The target was a ferredoxin from a Halobacteriovoraceae bacterium. The site considered here was a mostly helical surface with adjoining loops, mixing charged and hydrophobic side chains.

Target sequence: MQKEKRDVKQHLFICGNIKEQGECCGAKNSPQLVAELKKKLKENKLYQEIKVSRSSCLGPCSQGISAVHFPSNELFTHIKADDVDELYELLVNRMALNVDSEDS

Starting nanobody (VHH) sequence: QVQLAETGGGLVQPGGARTLSCAASESIRRLLYSGWYRQAPGKPRELVAEINMVDKTDYGDSLKGRFTISRDNAANTVNLQMNNLAPEDTALYYCNAIRVPSHREYNYWGQGTQVTVSS

Predicted starting complex, target first:
């Protein structure tokens, strides 16, 4: 096993869990949310720095679409598929704030 | 609110070189995009060069190779090196920035600096 530090500034993991029983957090729409966020990041050439990935269950599946953000380790809940622009703006704003925190 | 100030314009002989500088009132590292546009009399404004917050660049048609955009984080400037200037490069050059992300404030413009290439 080898360990390396990733050269990724932010990673958002969005629950894409699909359950046959129905009470999944947003399973019908979370893949679309992930795809649209990836598209926006790639169009602005930010995807090497900001990753968005679909994940399995992140814990609170009963409160809408859930996501976990790194490096902040924050949990987002009650996300709607329509929140693409809000999430995109949050990630890009966090990139600007991270730049400031790299002072010497 | 980002304030932008251009310097480096003036009269240049054909074949000459010029560097334009754009000083920003806040850290250029916070700008999603910054760049240079130009407008000649009677023509629409056009992209010259842009650079994003991770130093990826894009250039107007046929300008790559002659023009180079860069960021100088120490001086907090966005610079445009222009080489082999010709009369068709005569224009008012504007610094532009897109601040991350305001629904209302994603375009800021400087006042412009004139570059004139004599014949």
């Amino acid at each position: 096993m080898q360990k390396e530090k990733r050269d990724v500034k932010q990673h958002l993991f969005i629950c894409g869990n699909i359950k046959e029983q129905g009470e999944c957090c947003g399973a019908k729409n979370s893949p679309q949310l992930v795809a649209e966020l990836k598209k926006k990041l790639k169009e602005n050439k930010l995807y090497q720095e900001i990753k968005v990935s679909r994940s399995s269950c992140l814990g609170p599946c009963s409160q809408g679409i859930s996501a976990v953000h790194f490096p902040s380790n924050e949990l987002f809940t009650h996300i709607k598929a329509d929140d693409v622009d809000e999430l995109y703006e949050l990630l890009v704003n966090r990139m600007a704030l991270n730049v400031d925190s790299e002072d010497s | 609110q980002v304030q932008l100030a251009e310097t480096g314009g003036g009269l240049v002989q054909p074949g000459g070189a010029r560097t334009l500088s754009c000083a920003a009132s806040e850290s250029i590292r916070r700008l999603l995009y910054s760049g240079w546009y130009r407008q000649a009399p009677g023509k629409p404004r056009e992209l010259v060069a842009e650079i994003n917050m991770v130093d990826k660049t894009d250039y107007g048609d046929s300008l790559k190779g002659r023009f180079t955009i860069s960021r100088d984080n120490a001086a907090n400037t966005v610079n445009l090196q222009m080489n082999n200037l010709a009369p068709e490069d005569t224009a008012l050059y504007y610094c532009n920035a897109i601040r991350v992300p305001s629904h209302r404030e994603y375009n800021y413009w400087g006042q412009g600096t004139q570059v004139t290439v004599s014949s």

Residues were numbered sequentially along each chain, not by an antibody scheme, and belong to the binder unless assigned to the target. All structures and binding effects described here were computed, and none was measured. Each round made several replacements in the incumbent, the best design so far. The starting design had no reliably modelled pose, so its residues had no assignable contacts.

Round 1 put lysine in place of Arg29, tyrosine in place of Arg30 and aspartate in place of Leu32 in CDR1, with phenylalanine in place of Val100 in CDR3. The variant ranked lower than the start. Its pose was also uncertain, leaving no contacts to explain why.

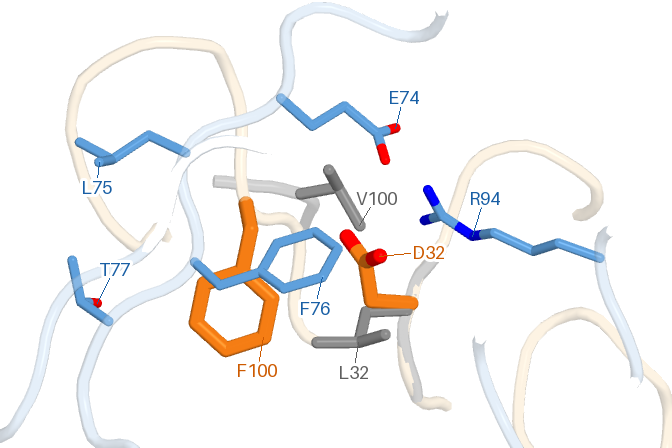
Phe100 and Asp32 near target Leu75, Phe76 and Arg94, with the old binder overlaid on the new pose (old side chains gray, new ones orange, target residues blue). The close-ups each come from a single predicted structure, whose polar contacts are dashed; the text follows the consensus of the predictions, so the two can differ.

Round 2 changed each CDR, with isoleucine in place of both Tyr33 and Met53 and serine in place of Pro101. This design underperformed in silico and found no dependable pose.

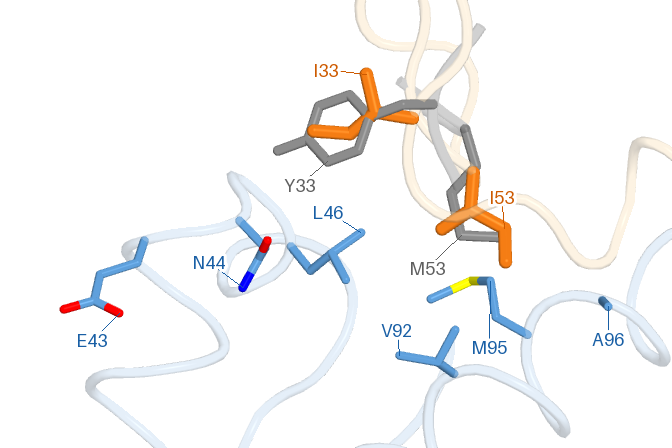
Ile53 and Ile33 with target Asn44, Leu46, Val92 and Met95.

In round 3, isoleucine stood in place of Arg29, and threonine in place of both Asn52 and Val54 in CDR2. The result was a poorer predicted binder. These β-branched side chains left the binding mode unresolved.

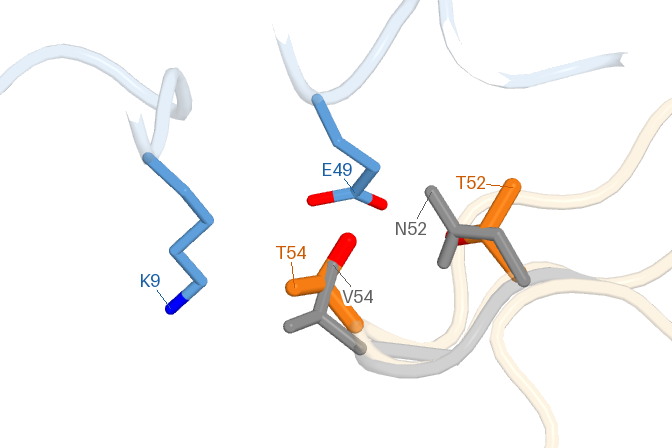
Thr54 and Thr52 near target Lys9 and Glu49, with the old binder overlaid on the new pose.

Round 4 tried valine in place of Arg29 and threonine in place of both Tyr33 and Val100. It ranked lower, again without trustworthy contacts from which to infer a cause.

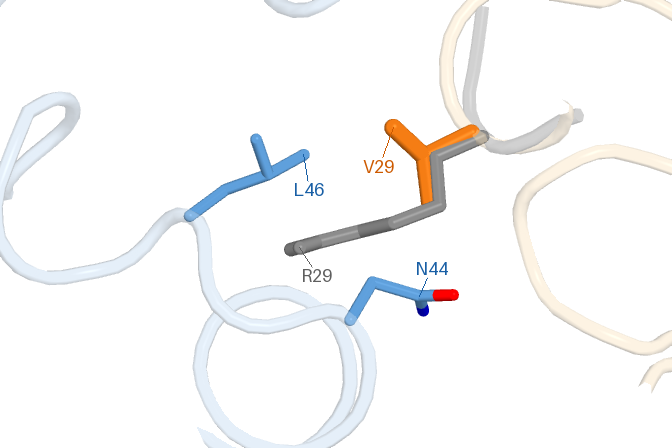
Val29 near target Asn44 and Leu46, with the old binder overlaid on the new pose.

Round 5 introduced tyrosine in place of Arg29, glutamate in place of Arg30 and proline in place of Val100, lowering CDR1's positive charge. The variant underperformed in silico and remained unplaced, so the start stayed the incumbent.

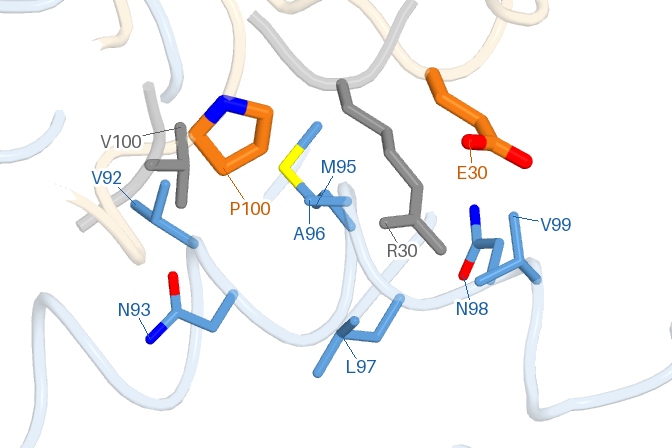
Pro100 and Glu30 with target Val92, Asn93, Ala96 and Leu97.

Round 6 put phenylalanine in place of both Arg30 and Pro101, and arginine in place of His103. This was a far better predicted binder and became the incumbent. A defined pose emerged, with Phe30 against target Asn93, Ala96 and Leu97. Arg103 lay along target Asp85 and Glu86 and made a backbone hydrogen bond to target Glu89, which Phe101 only grazed. An aromatic ring on a largely nonpolar patch and a positive side chain beside acidic ones plausibly anchored the loops, although their contributions were not separated.

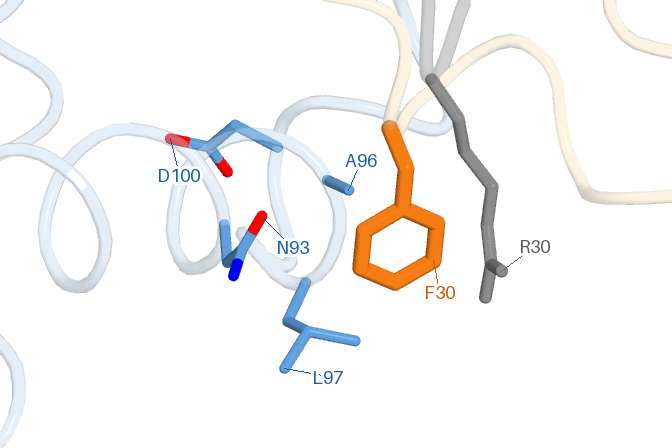
Phe30 with target Asn93, Ala96, Leu97 and Asp100.

Round 7 tested methionine in place of Phe30 and lysine in place of Arg103, at the contacts just described. It added isoleucine in place of Val54, which had touched target Leu46 and Glu49, and serine in place of Lys56, which had rested on target Lys45. The design ranked far lower. Ile54 kept its partners, but Met30 lost target Leu97, Lys103 lost target Asp85, and Ser56 hardly reached target Lys45. The unchanged Met53 also left target Leu46. Even fairly conservative changes had apparently thinned the packing across the interface.

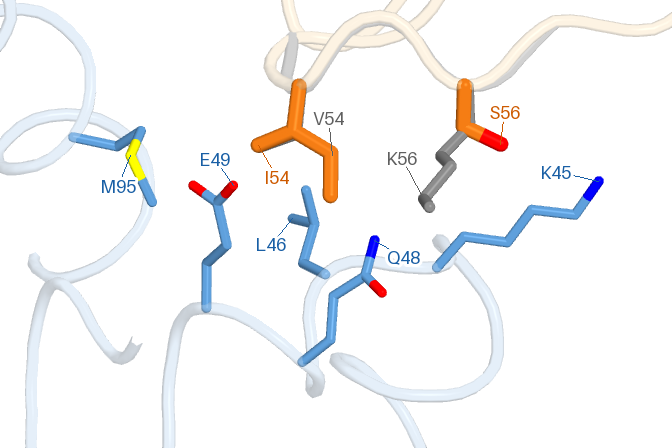
Ile54 and Ser56 with target Lys45, Leu46, Gln48 and Glu49.

Round 8 shortened side chains, with serine in place of Phe30, alanine in place of Val54 and glycine in place of Arg99. The first two had met the target's Ala96 patch and Leu46–Glu49 loop, respectively, while Arg99 had brushed target Asn93. Predicted binding was far poorer, and no reliable pose remained. Losing the Phe30 ring was a plausible cause, though not an isolated one.

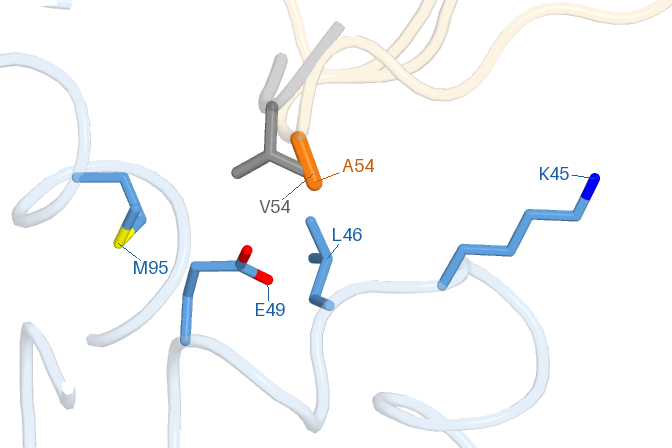
Ala54 near target Leu46 and Glu49, with the variant overlaid on the earlier design's pose.

Round 9 put lysine in place of Phe30 and leucine in place of Val54, at those same contacts. It also put isoleucine in place of Leu32, which had lain against target Asn44 and Val92, and serine in place of Glu105, which had skimmed target Asn44. The variant underperformed by a wide margin in silico and docked differently. Lys30 now met target Val99, Ile32 target Leu46 and Met95, and Leu54 target Asp7 and Glu49, while Ser105 hydrogen-bonded to target Asn44. These new contacts evidently did not compensate for the old arrangement.

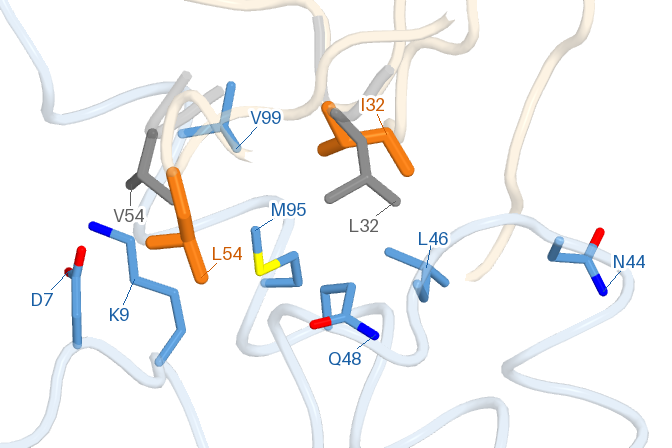
Ile32 and Leu54 near target Asp7, Leu46 and Met95, with the old binder overlaid on the new pose.

Round 10 used isoleucine in place of Met53, which had contacted target Leu46, Val92 and Met95, and alanine in place of Val54, the neighbor of target Leu46 and Glu49. Histidine went in place of Tyr106, which had no persistent contact. The design ranked higher and became the incumbent. Ile53 kept the same hydrophobic partners, Ala54 touched only target Glu49, and His106 made no lasting contact. The unchanged Lys56 gained a salt bridge to target Glu49, perhaps because a more compact CDR2 tip let it approach. Ile53 and Ala54 had each appeared in a lower-ranking design, so those results had not ruled them out.

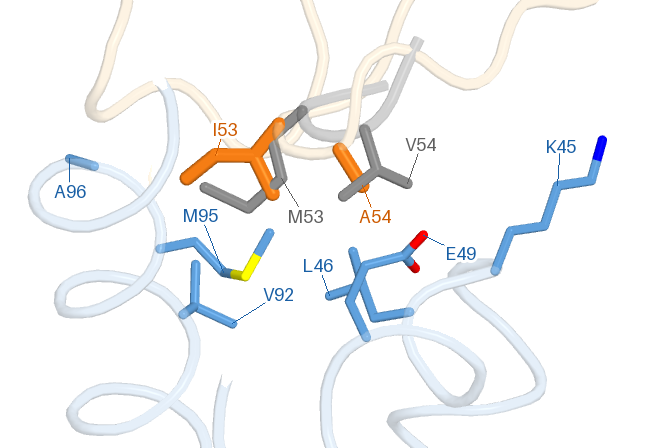
Ile53 and Ala54 with target Leu46, Glu49, Val92 and Met95.

Round 11 put leucine in place of Phe30, then resting on target Asn93 and Ala96, and glycine in place of Asn52, Ile53 and Ser102. Asn52 had hydrogen-bonded to the backbone of target Asn44, Ile53 had covered the hydrophobic cluster, and Ser102 had made a backbone hydrogen bond to target Glu89. The variant was a far poorer predicted binder, with no settled pose. The glycines probably both removed contact surface and loosened the loops.

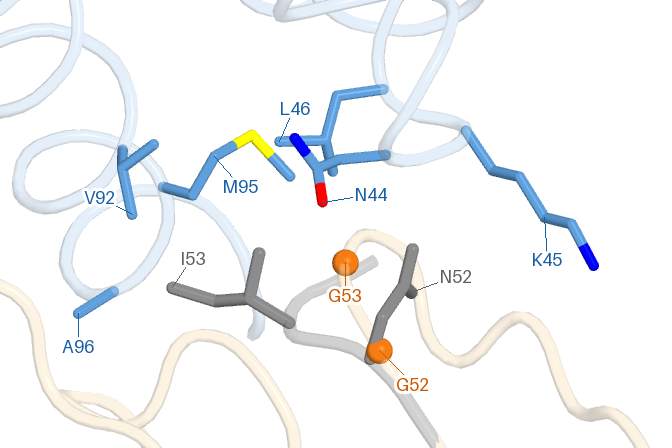
Gly53 and Gly52 near target Asn44, Leu46, Val92 and Met95, with the variant overlaid on the earlier design's pose.

Round 12 tried phenylalanine in place of Arg29, isoleucine in place of Leu32 and glycine in place of Asp58. Arg29 had hydrogen-bonded to the backbone of target Ala96 and formed a salt bridge with target Asp100. Leu32 had touched target Asn44 and Val92, and Asp58 had just reached target Lys45. The design ranked far lower and could not be placed reliably. Phenylalanine could supply neither polar interaction, and isoleucine's branching may have fitted poorly.

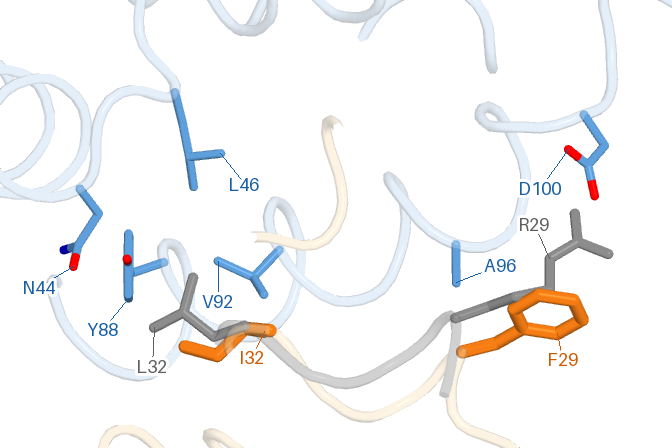
Phe29 and Ile32 near target Asn44, Val92, Ala96 and Asp100, with the variant overlaid on the earlier design's pose.

Round 13 brought asparagine in place of Tyr33, which had packed against and hydrogen-bonded to target Asn44. Glycine went in place of Ser102 and valine in place of Arg103, both bonded to target Glu89. The variant underperformed heavily in silico and lost its defined pose. Valine lacked arginine's reach and charge beside target Asp85 and Glu86, which may have compounded the loss of the ring at position 33.

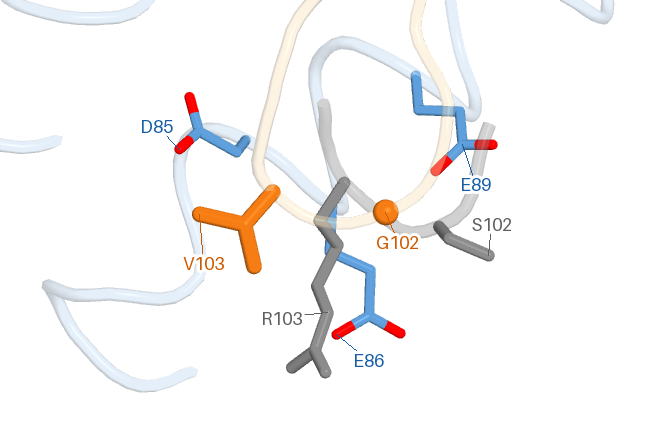
Val103 and Gly102 with target Asp85, Glu86 and Glu89.

Round 14 put alanine in place of Ile53, on the hydrophobic cluster, and leucine in place of both Ala54, beside target Glu49, and Val100, against target Glu89. A far poorer predicted binder resulted, its pose uncertain. Moving bulk from position 53 to 54 may have uncovered the cluster while crowding the target's loop.

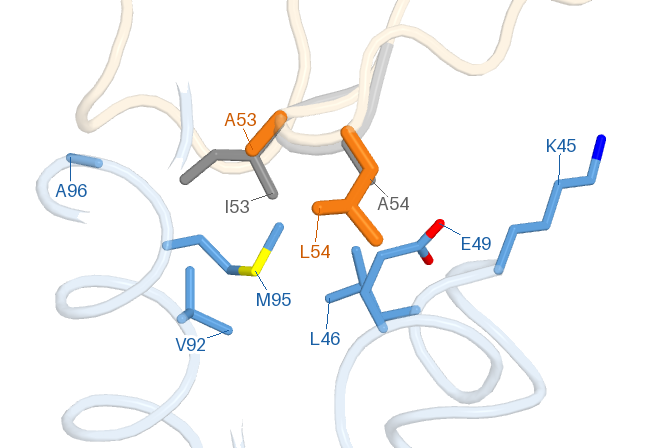
Leu54 and Ala53 near target Leu46, Glu49, Val92 and Met95, with the variant overlaid on the earlier design's pose.

In round 15, valine stood in place of Leu32 and aspartate in place of Tyr33, both neighbors of target Asn44, with glycine in place of Ser102, the partner of target Glu89. The design ranked far lower, without a credible pose. Shorter CDR1 side chains likely gave up packing around target Asn44 and Val92. Glycine could in principle still make a backbone hydrogen bond, so its role was unclear.

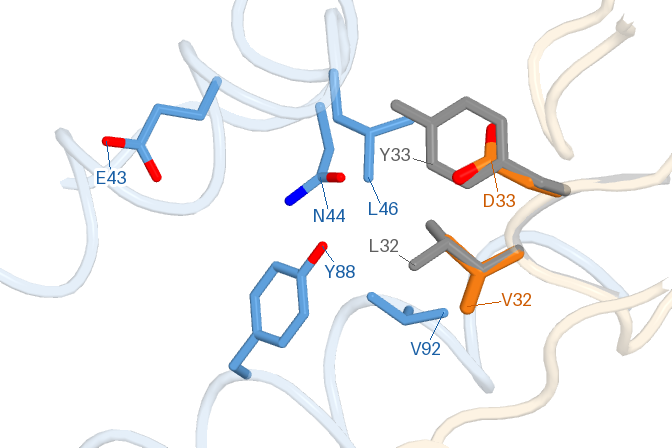
Val32 and Asp33 near target Glu43, Asn44 and Val92, with the variant overlaid on the earlier design's pose.

Round 16 combined glycine in place of Arg29, isoleucine in place of Phe30 and tyrosine in place of Leu32, which together had covered target Asn44, Val92, Asn93, Ala96 and Asp100. Glycine also went in place of Ala54, next to target Glu49. The variant fell far below the incumbent in silico, and its contacts could not be assigned. Much of CDR1's shape had changed at once, and tyrosine may have been too large for position 32.

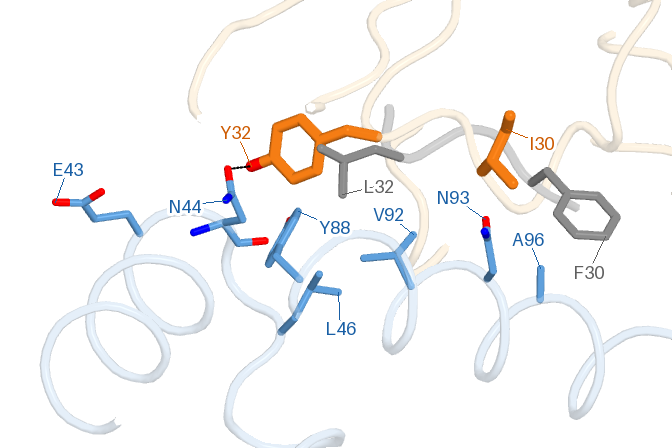
Tyr32 and Ile30 with target Asn44, Val92, Asn93 and Ala96.

Round 17 put methionine in place of Arg29, the partner of target Ala96 and Asp100, and serine in place of Phe101, marginally touching target Glu89. Tyrosine went in place of Leu32 and phenylalanine in place of Ile53, both of which had packed against target Val92. This was a far poorer predicted binder with an indeterminate pose. The new rings may have competed for space that had suited aliphatic side chains.

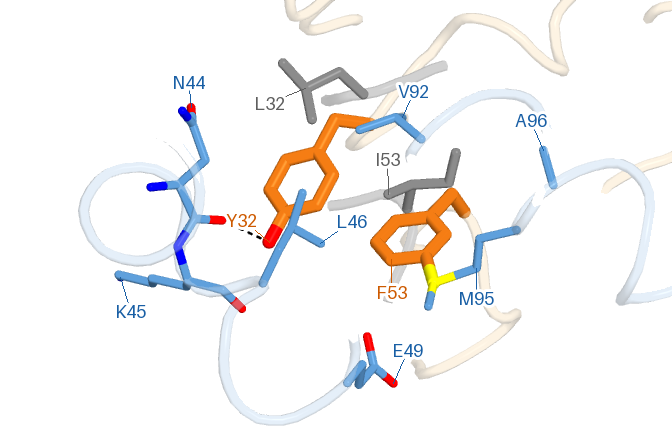
Phe53 and Tyr32 with target Asn44, Leu46, Val92 and Met95.

Round 18 introduced tryptophan in place of Tyr33, which had packed and hydrogen-bonded at target Asn44. Valine in place of Ile28, alanine in place of Ser34 and threonine in place of Asn107 altered positions with no sustained contact. The design outperformed the incumbent in silico and succeeded it. Trp33 kept both interactions and extended to target Lys45, while the other new residues stayed out of contact. Asn52 gained a hydrogen bond to the backbone of target Lys45, Asp58 a salt bridge to that lysine, and Val100 a backbone hydrogen bond to target Asn93. The larger ring may have seated the binder more closely, but the accompanying replacements could have helped by shaping the loops.

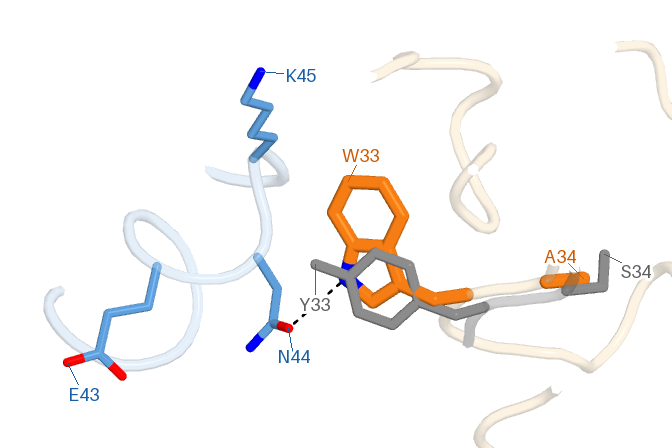
Trp33 and Ala34 with target Glu43, Asn44 and Lys45.

The round 18 design was the best overall, a far better predicted binder than the start, with a confidently modelled interface. It carried the replacements of rounds 6, 10 and 18.

Final sequence: QVQLAETGGGLVQPGGARTLSCAASESVRFLLWAGWYRQAPGKPRELVAEINIADKTDYGDSLKGRFTISRDNAANTVNLQMNNLAPEDTALYYCNAIRVFSRREHTYWGQGTQVTVSS

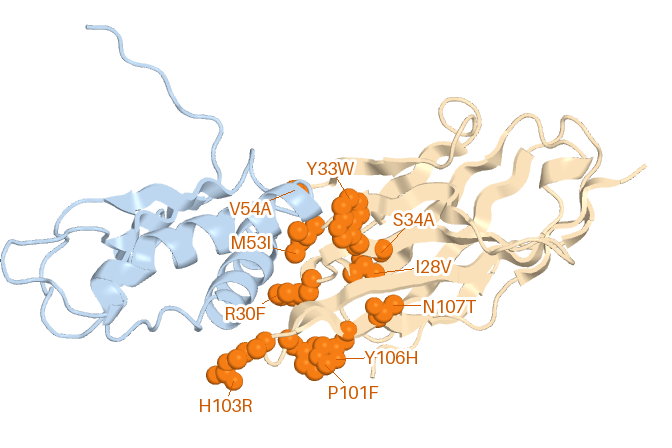
The whole final complex, with the target pale blue, the binder pale orange and side chains differing from the start shown as orange spheres.

The predictions favored a hydrophobic center: phenylalanine at position 30 on target Ala96 and Leu97, leucine at 32 on target Val92, and isoleucine at 53 on target Leu46, Val92 and Met95. At the target's Asn44 and Lys45, they favored a large hydrogen-bonding aromatic at 33, with Asn52 bonding to the backbone. Complementary charges lined the edges, with Lys56 at target Glu49, Asp58 at target Lys45, and Arg103 beside target Asp85 and Glu86. A small residue at 54 suited this arrangement, and CDR3 added backbone hydrogen bonds from Val100 to target Asn93 and from Ser102 and Arg103 to target Glu89. Arg29 still touched target Ala96, but its salt bridge was absent from the final model and so appeared dispensable.

The predictions disfavored designs that gave up Phe30, Leu32 or Arg103, put small residues at 33 or 53, enlarged position 54, or introduced glycine into the contacting loops. Because every replacement was tested alongside others, these preferences were best supported as combinations.